# Reading the interface between a minibinder and a ginger lectin

Our target is a jacalin-type lectin domain-containing protein from ginger, Zingiber officinale.

Target sequence: MGSFHNNIKIGPWGGHGEHNFDIGPSASQITRVVLHTGLVVDSLEIFYVTERNEAKTCRVGGTGGGFHEFELLPGEYINSMVGSIKTFYGETCIAKLGFKTNTGKKHGPFGHGGGMEFTVPVLDGRIVGFFGQFNSYLNGIGVYLAPK

The starting design, a helical minibinder of 94 residues: MKEEKENIEEILELLQDDEVSKEDKKDLIEEFAFEVAYLAKLMAEEKGEKFDGKKVLELLKEYSGGFMEDIEEEVGMPIEKYNKMIKKQIKVYQ

Predicted complex (target, then binder):
């Protein structure tokens, strides 16, 4: 009975989708992020290590979009996420996602659509997991924050 | 309907942007087709009319003109694949 110690669940931003995803309770470290994009974010795949040191992945969203990826080095973590939200195909979708890490690296923004922008209030923490909703595209996304 | 028209025009601009990858452009072409078909559906609903696949074809021509022939060569999506997507999307709303 490990516990999901003190991780703060923030969000979600965006809208409703037919399917839920949630990798936060078991995730302790993100190692790689894959996105597929066009006007909006079609899919997101998160590679992570659990508190039990097991490597896992979770892919959500649809099958379209152009491929994008980045990896996190040992000791590197995501400490910033920004994005935008727009209506597309009658659904509220995540149009862009951008990330920064503690080493100062910037990744993205991925996805090309405009829309209403948002910034995740990370509060000097680490993004260690994600949750949200999807259908054919990523509709909504929130984060799990852990202390540095 | 404003958002759909804005999305369609934004996609057309992005299809002309050399900074956008060919893989993203292939998705933009699909998204263009989906949003135009959806706009046609909304227009029929607003007028209280039955959905008509001919309206989709009219809107595609109005927005893209001859663009789709050039886009096939530039991004490598076969026109047959594009036409198949349009037919499927029209059937969704019939």
């Amino acid at each position: 009975m490990g516990s999901f110690h003190n991780n703060i669940k923030i969000g979600p931003w965006g809208g409703h989708g037919e399917h839920n995803f949630d990798i936060g309770p078991s995730a302790s470290q993100i190692t790689r992020v894959v996105l597929h994009t066009g006007l909006v974010v079609d899919s997101l795949e998160i590679f992570y290590v659990t508190e039990r040191n097991e490597a896992k992945t979770c892919r959500v969203g649809g099958t379209g979009g152009g491929f994008h990826e980045f990896e996190l080095l040992p000791g590197e973590y995501i400490n910033s996420m920004v994005g935008s939200i727009k209506t597309f195909y009658g659904e509220t979708c995540i149009a862009k996602l951008g990330f920064k890490t503690n080493t100062g690296k910037k990744h993205g923004p991925f996805g090309h659509g405009g829309g209403m922008e948002f910034t995740v209030p990370v509060l000097d923490g680490r993004i260690v997991g994600f949750f949200g909703q999807f259908n054919s595209y990523l509709n909504g996304i929130g984060v799990y924050l852990a202390p540095k | 309907m404003k958002e759909e028209k804005e999305n369609i025009e934004e996609i057309l601009e992005l299809l002309q942007d050399d900074e956008v990858s060919k893989e993203d452009k292939k998705d933009l072409i699909e998204e263009f087709a989906f949003e135009v078909a959806y706009l046609a559906k909304l227009m029929a609903e607003e007028k209280g009319e039955k959905f008509d696949g001919k309206k989709v074809l009219e809107l595609l021509k109005e927005y893209s003109g001859g663009f789709m022939e050039d886009i096939e060569e530039e991004v490598g999506m076969p026109i047959e694949k594009y036409n198949k997507m349009i037919k499927k999307q029209i059937k969704v709303y019939q």

The target's site combines strand residues, including Lys86, Thr87 and Phe88, with loops bearing Leu39, Tyr89, His112 and several glycines. All structures and outcomes here are computed, and none has been measured. Each step alters the best design so far, called the reference.

## 1. Position 34

What does phenylalanine 34 to methionine do to affinity? It is predicted to raise it. On binder helix 2, the ring rests against target Tyr89, whereas methionine also reaches Tyr137, perhaps because it is more flexible. Although binder Gln89 loses its hydrogen bond to target Tyr89, this design becomes the reference.

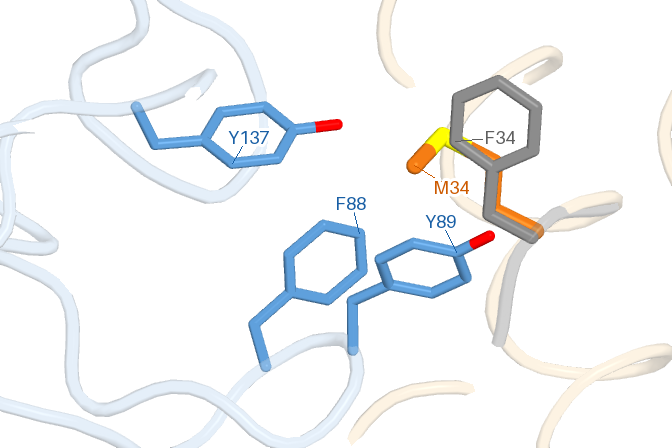
Phenylalanine 34 to methionine near Phe88, Tyr89 and Tyr137, with the old side chain gray, the new one orange and target residues blue. Only one of the repeated predictions is pictured each time, with dashes for its possible hydrogen bonds; a bond that most other predictions lack is treated as absent in the text.

## 2. Positions 31 and 85

Were the binder to carry glutamate 31 to aspartate and methionine 85 to leucine, how would it fare? Likely better than the reference. The shorter acid leaves target Gly38 but keeps its hydrogen bond to Leu39's backbone and its packing against Leu39 and Phe88, still near the like-charged Asp42. Position 85, on helix 4, makes no lasting target contact either way.

Binder Glu3 gains contact with target Thr87, Leu28 with His112, and Asp27 with Gly66's backbone, while binder Glu23 and Asp24 lose hydrogen bonds. Neither substitution can take sole credit, and both carry forward.

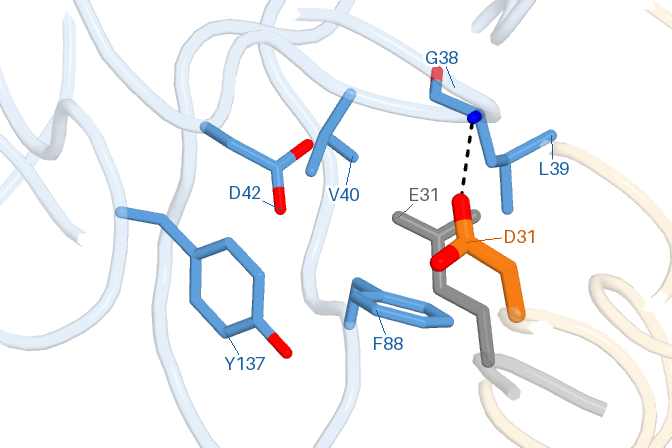
Glutamate 31 to aspartate near target Gly38, Leu39, Val40, Asp42, Phe88 and Tyr137.

## 3. Position 38

What is the verdict on tyrosine 38 to glutamate? Unfavorable, with weaker binding predicted. The helix 2 tyrosine lies across target Tyr89 and Gly90, but glutamate touches only Tyr89. A broad ring probably covers this loop better.

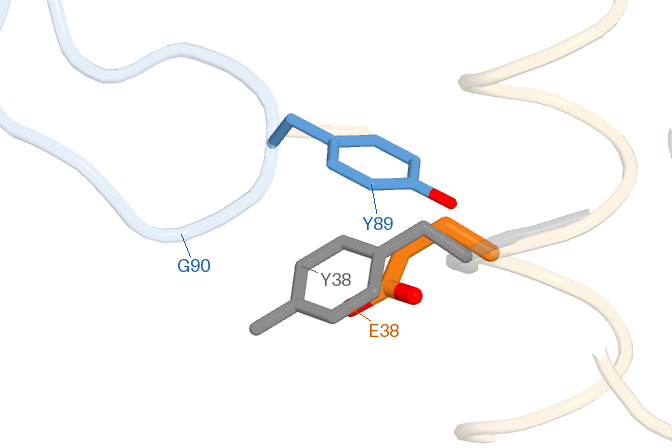
Tyrosine 38 to glutamate near target Tyr89 and Gly90.

## 4. Position 93

Does tyrosine 93 to phenylalanine make a better or a worse binder? Neither; predicted binding stays comparable. Removing the hydroxyl on helix 4 trades a hydrogen bond to target Tyr89 for packing against it, apparently an even exchange. The reference keeps tyrosine.

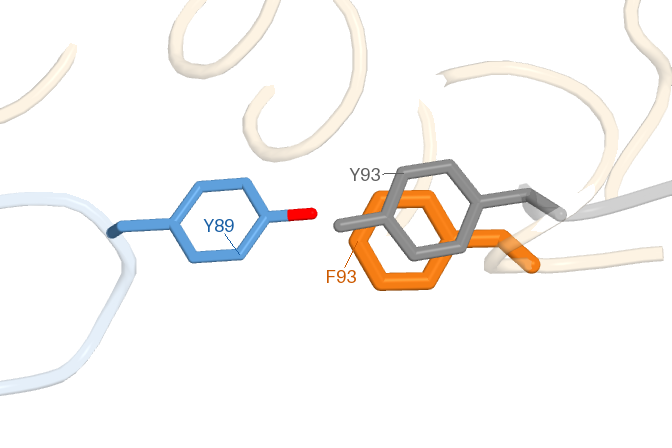
Tyrosine 93 to phenylalanine beside target Tyr89.

## 5. Positions 27 and 93

Does aspartate 27 to histidine, with tyrosine 93 to phenylalanine, improve the binder? No, it is predicted to be no different. On helix 2, histidine replaces a hydrogen bond to target Gly66's backbone with packing on Gly65 and Gly66, and binder Asp24 regains its bond to His68. Phe93 again leans on target Tyr89. Since Phe93 alone is neutral, histidine seems roughly neutral too, and neither is kept.

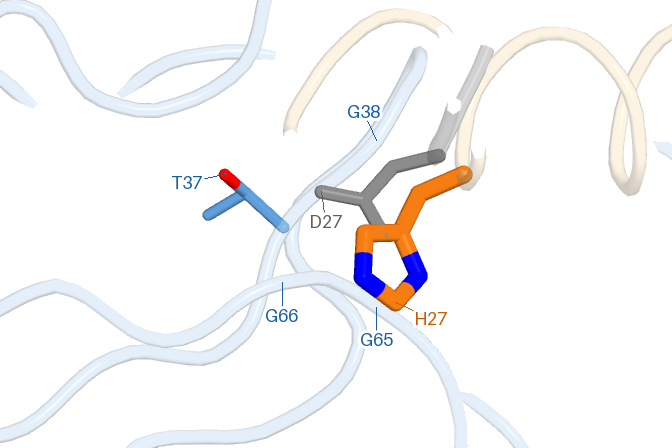
Aspartate 27 to histidine near target Thr37, Gly38, Gly65 and Gly66.

## 6. Position 11

Which way does isoleucine 11 to tyrosine shift affinity? Sharply downward, by prediction. The helix 1 isoleucine sits against target Leu39, and with tyrosine no reliable binding arrangement emerges. The larger ring may simply not fit.

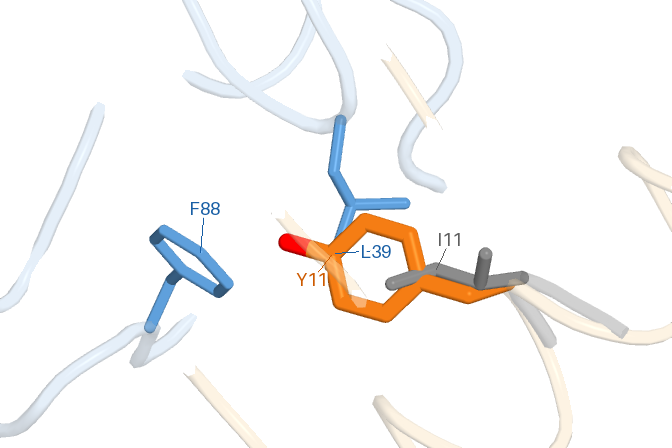
Isoleucine 11 to tyrosine, laid onto the earlier pose, near target Leu39 and Phe88.

## 7. Positions 27 and 67

Tell me what aspartate 27 to histidine and phenylalanine 67 to lysine do to affinity. They are predicted to lower it. Histidine again covers target Gly65 and Gly66, with the backbone hydrogen bond moving from Gly66 to Gly65. Binder position 67, on helix 3, has no steady target contact before or after. Given step 5, losing the phenylalanine may unsettle the binder's fold, though that substitution is not tested alone.

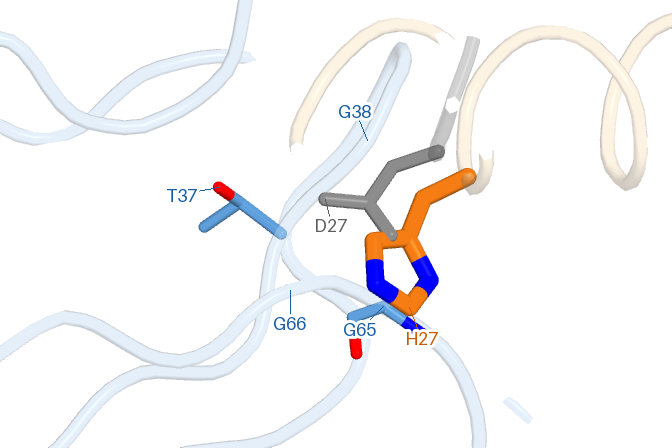
Aspartate 27 to histidine beside target Thr37, Gly38, Gly65 and Gly66.

## 8. Position 57

How would the binder fare with leucine 57 to lysine? Likely on par with the reference. Neither side chain engages the target from this helix 3 position, which may be why the charge is tolerated. Leucine stays.

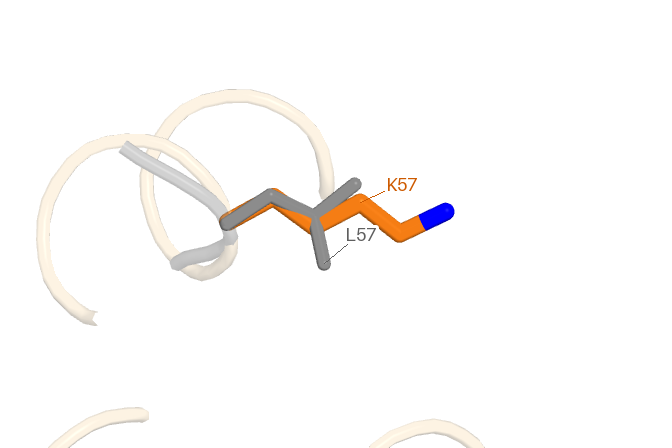
Leucine 57 to lysine, with no target residue close enough to draw.

## 9. Positions 4 and 27

What is the verdict on glutamate 4 to valine with aspartate 27 to histidine? Unfavorable; modelled binding weakens. Histidine makes the same contacts as in step 7. Neither residue at position 4 holds on to the target, but neighboring binder Glu3 loses target Thr87. Valine favors helices less than glutamate and might disturb helix 1, although the pairing leaves the cause open.

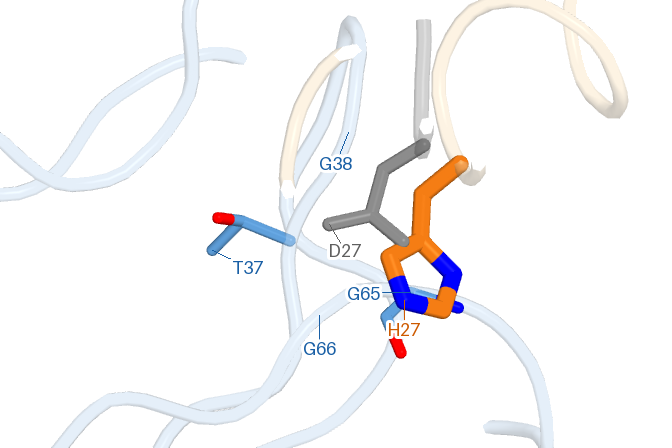
Aspartate 27 to histidine, shown with target Thr37, Gly38, Gly65 and Gly66.

## 10. Position 3

Would you judge glutamate 3 to glutamine better or worse? Neither; computed binding is comparable. Both side chains rest on target Thr87, suggesting that this helix 1 contact needs no negative charge. The reference is unchanged.

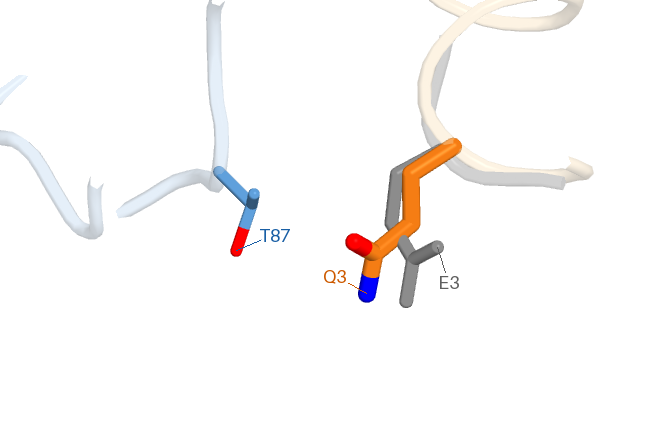
Glutamate 3 to glutamine beside target Thr87.

## 11. Position 31

Does aspartate 31 to proline make a better binder? No, a far worse one is predicted. Aspartate bonds to target Leu39's backbone and touches Phe88, while the proline variant cannot be placed with confidence. Proline cannot make that bond and, lacking a backbone NH, probably distorts helix 2.

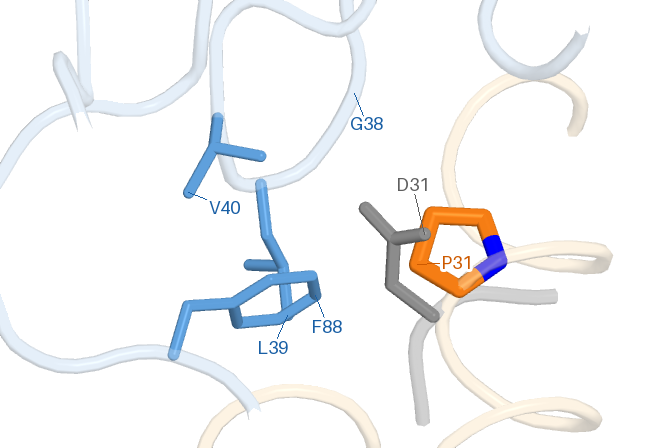
Aspartate 31 to proline near target Gly38, Leu39, Val40 and Phe88.

## 12. Positions 3 and 14

Predict how glutamate 3 to lysine and leucine 14 to serine shift affinity. It likely drops steeply. In the reference, these helix 1 residues meet target Thr87 and His112 respectively; the variant has no dependable pose. Small, polar serine plausibly forfeits leucine's packing, but tolerance of glutamine at position 3 does not clear lysine.

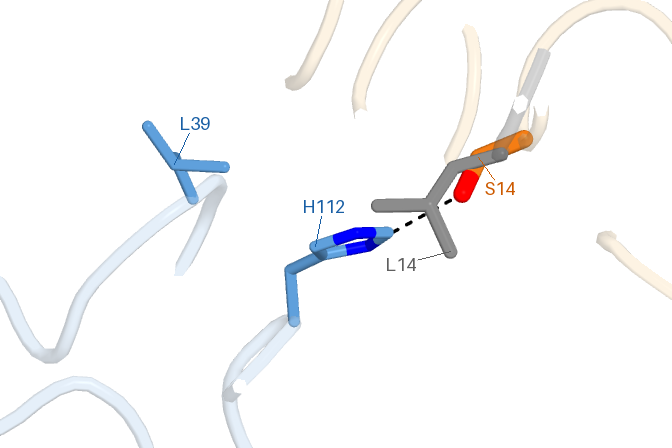
Leucine 14 to serine near target Leu39 and His112.

## 13. Position 38

What does tyrosine 38 to arginine do to affinity? It lowers it greatly, by prediction. Arginine keeps target Tyr89 but loses Gly90, and the binder shifts. Binder Glu3 and Glu4 move onto target Tyr89, and Asn7 gives up its hydrogen bonds to Lys86 and Thr87. With both charges faring worse here, the missing ring is a likely common cause.

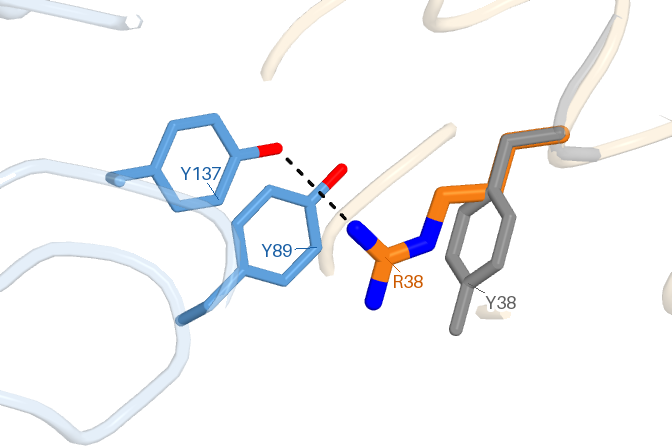
Tyrosine 38 to arginine near target Tyr89 and Tyr137, with the old binder laid onto the new pose.

## 14. Positions 10 and 28

With glutamate 10 to histidine and leucine 28 to phenylalanine, how would the binder fare? Likely far worse than the reference, with no convincing pose. Binder Glu10 normally forms a salt bridge with target Lys86 and a hydrogen bond to Gly114's backbone, while Leu28 nestles against Gly38, Leu39 and His112. Lost charge pairing, added bulk or both could be responsible.

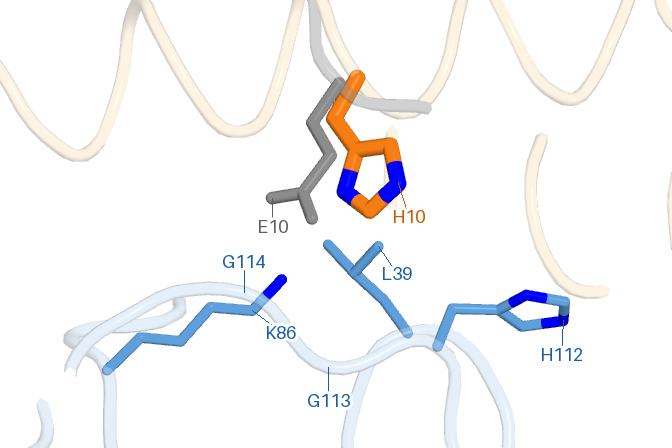
Glutamate 10 to histidine near target Leu39, Lys86, His112, Gly113 and Gly114.

## 15. Position 35

What is the verdict on glutamate 35 to leucine? Indifferent, with no real change predicted. On helix 2, leucine keeps contact with target Phe88 and swaps a hydrogen bond to Tyr89's backbone for packing on Tyr89. Binder Met34 gains target Phe88, while Asp31 and Tyr38 lose some packing. These changes seem to cancel, and glutamate stays.

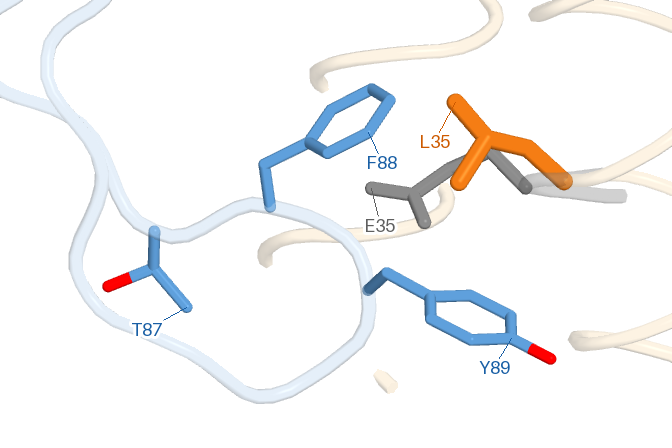
Glutamate 35 to leucine near target Thr87, Phe88 and Tyr89.

## 16. Positions 24 and 28

Do aspartate 24 to asparagine and leucine 28 to glutamine make a better or a worse binder? A much worse one, by prediction, whose placement is uncertain. Both original helix 2 residues touch target His112, Asp24 with a hydrogen bond. Removing that charge, or putting a polar amide against target Leu39, could be costly; this step cannot separate them.

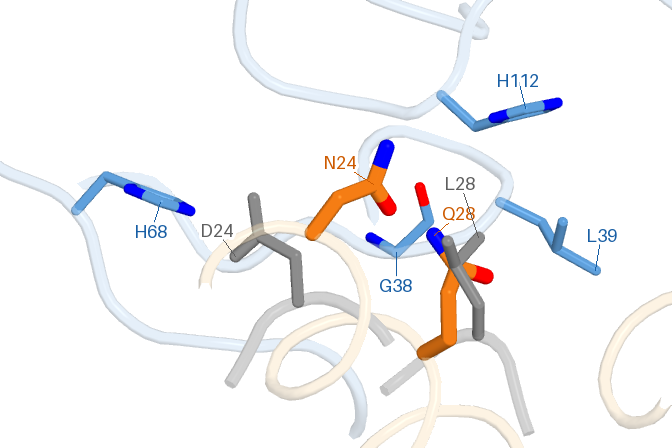
Leucine 28 to glutamine and aspartate 24 to asparagine near target Gly38, Leu39, His68 and His112.

## What this target wants

The best design comes from step 2 and carries Met34, Asp31 and Leu85. It is predicted to bind far better than the start, with a confidently modelled interface.

Final sequence: MKEEKENIEEILELLQDDEVSKEDKKDLIEDFAMEVAYLAKLMAEEKGEKFDGKKVLELLKEYSGGFMEDIEEEVGMPIEKYNKLIKKQIKVYQ

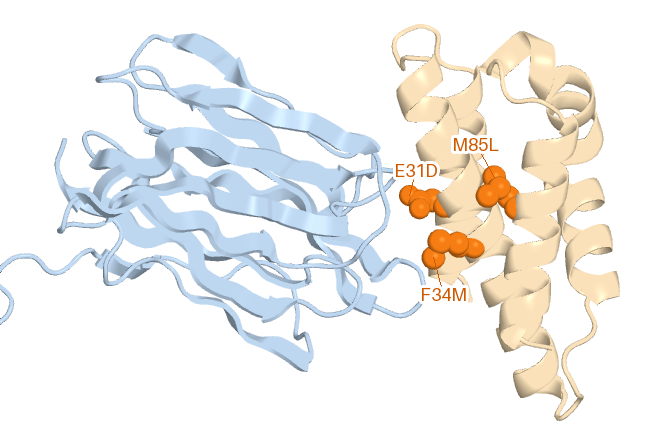
The final complex, with the target pale blue, the binder pale orange and side chains that differ from the start as orange spheres.

The predictions favor aliphatic packing around target Leu39 and His112, supplied by binder Ile11, Leu14 and Leu28. Polar contacts surround it: binder Asn7 and Glu10 meet target Lys86, Asp24 meets His112, and Asp31 meets Leu39's backbone. Support for positions 10, 14, 24 and 28 comes from paired substitutions, and Asn7 is untested.

At target Tyr89, the predictions favor methionine at binder position 34 and tyrosine at 38. Binder positions 3, 35, 57 and 93 tolerate the alternatives tried singly, without gain. The models argue against a bulky ring at 11, proline at 31 and either charge at 38, and suggest caution with substitutions that might weaken the binder's fold away from the interface.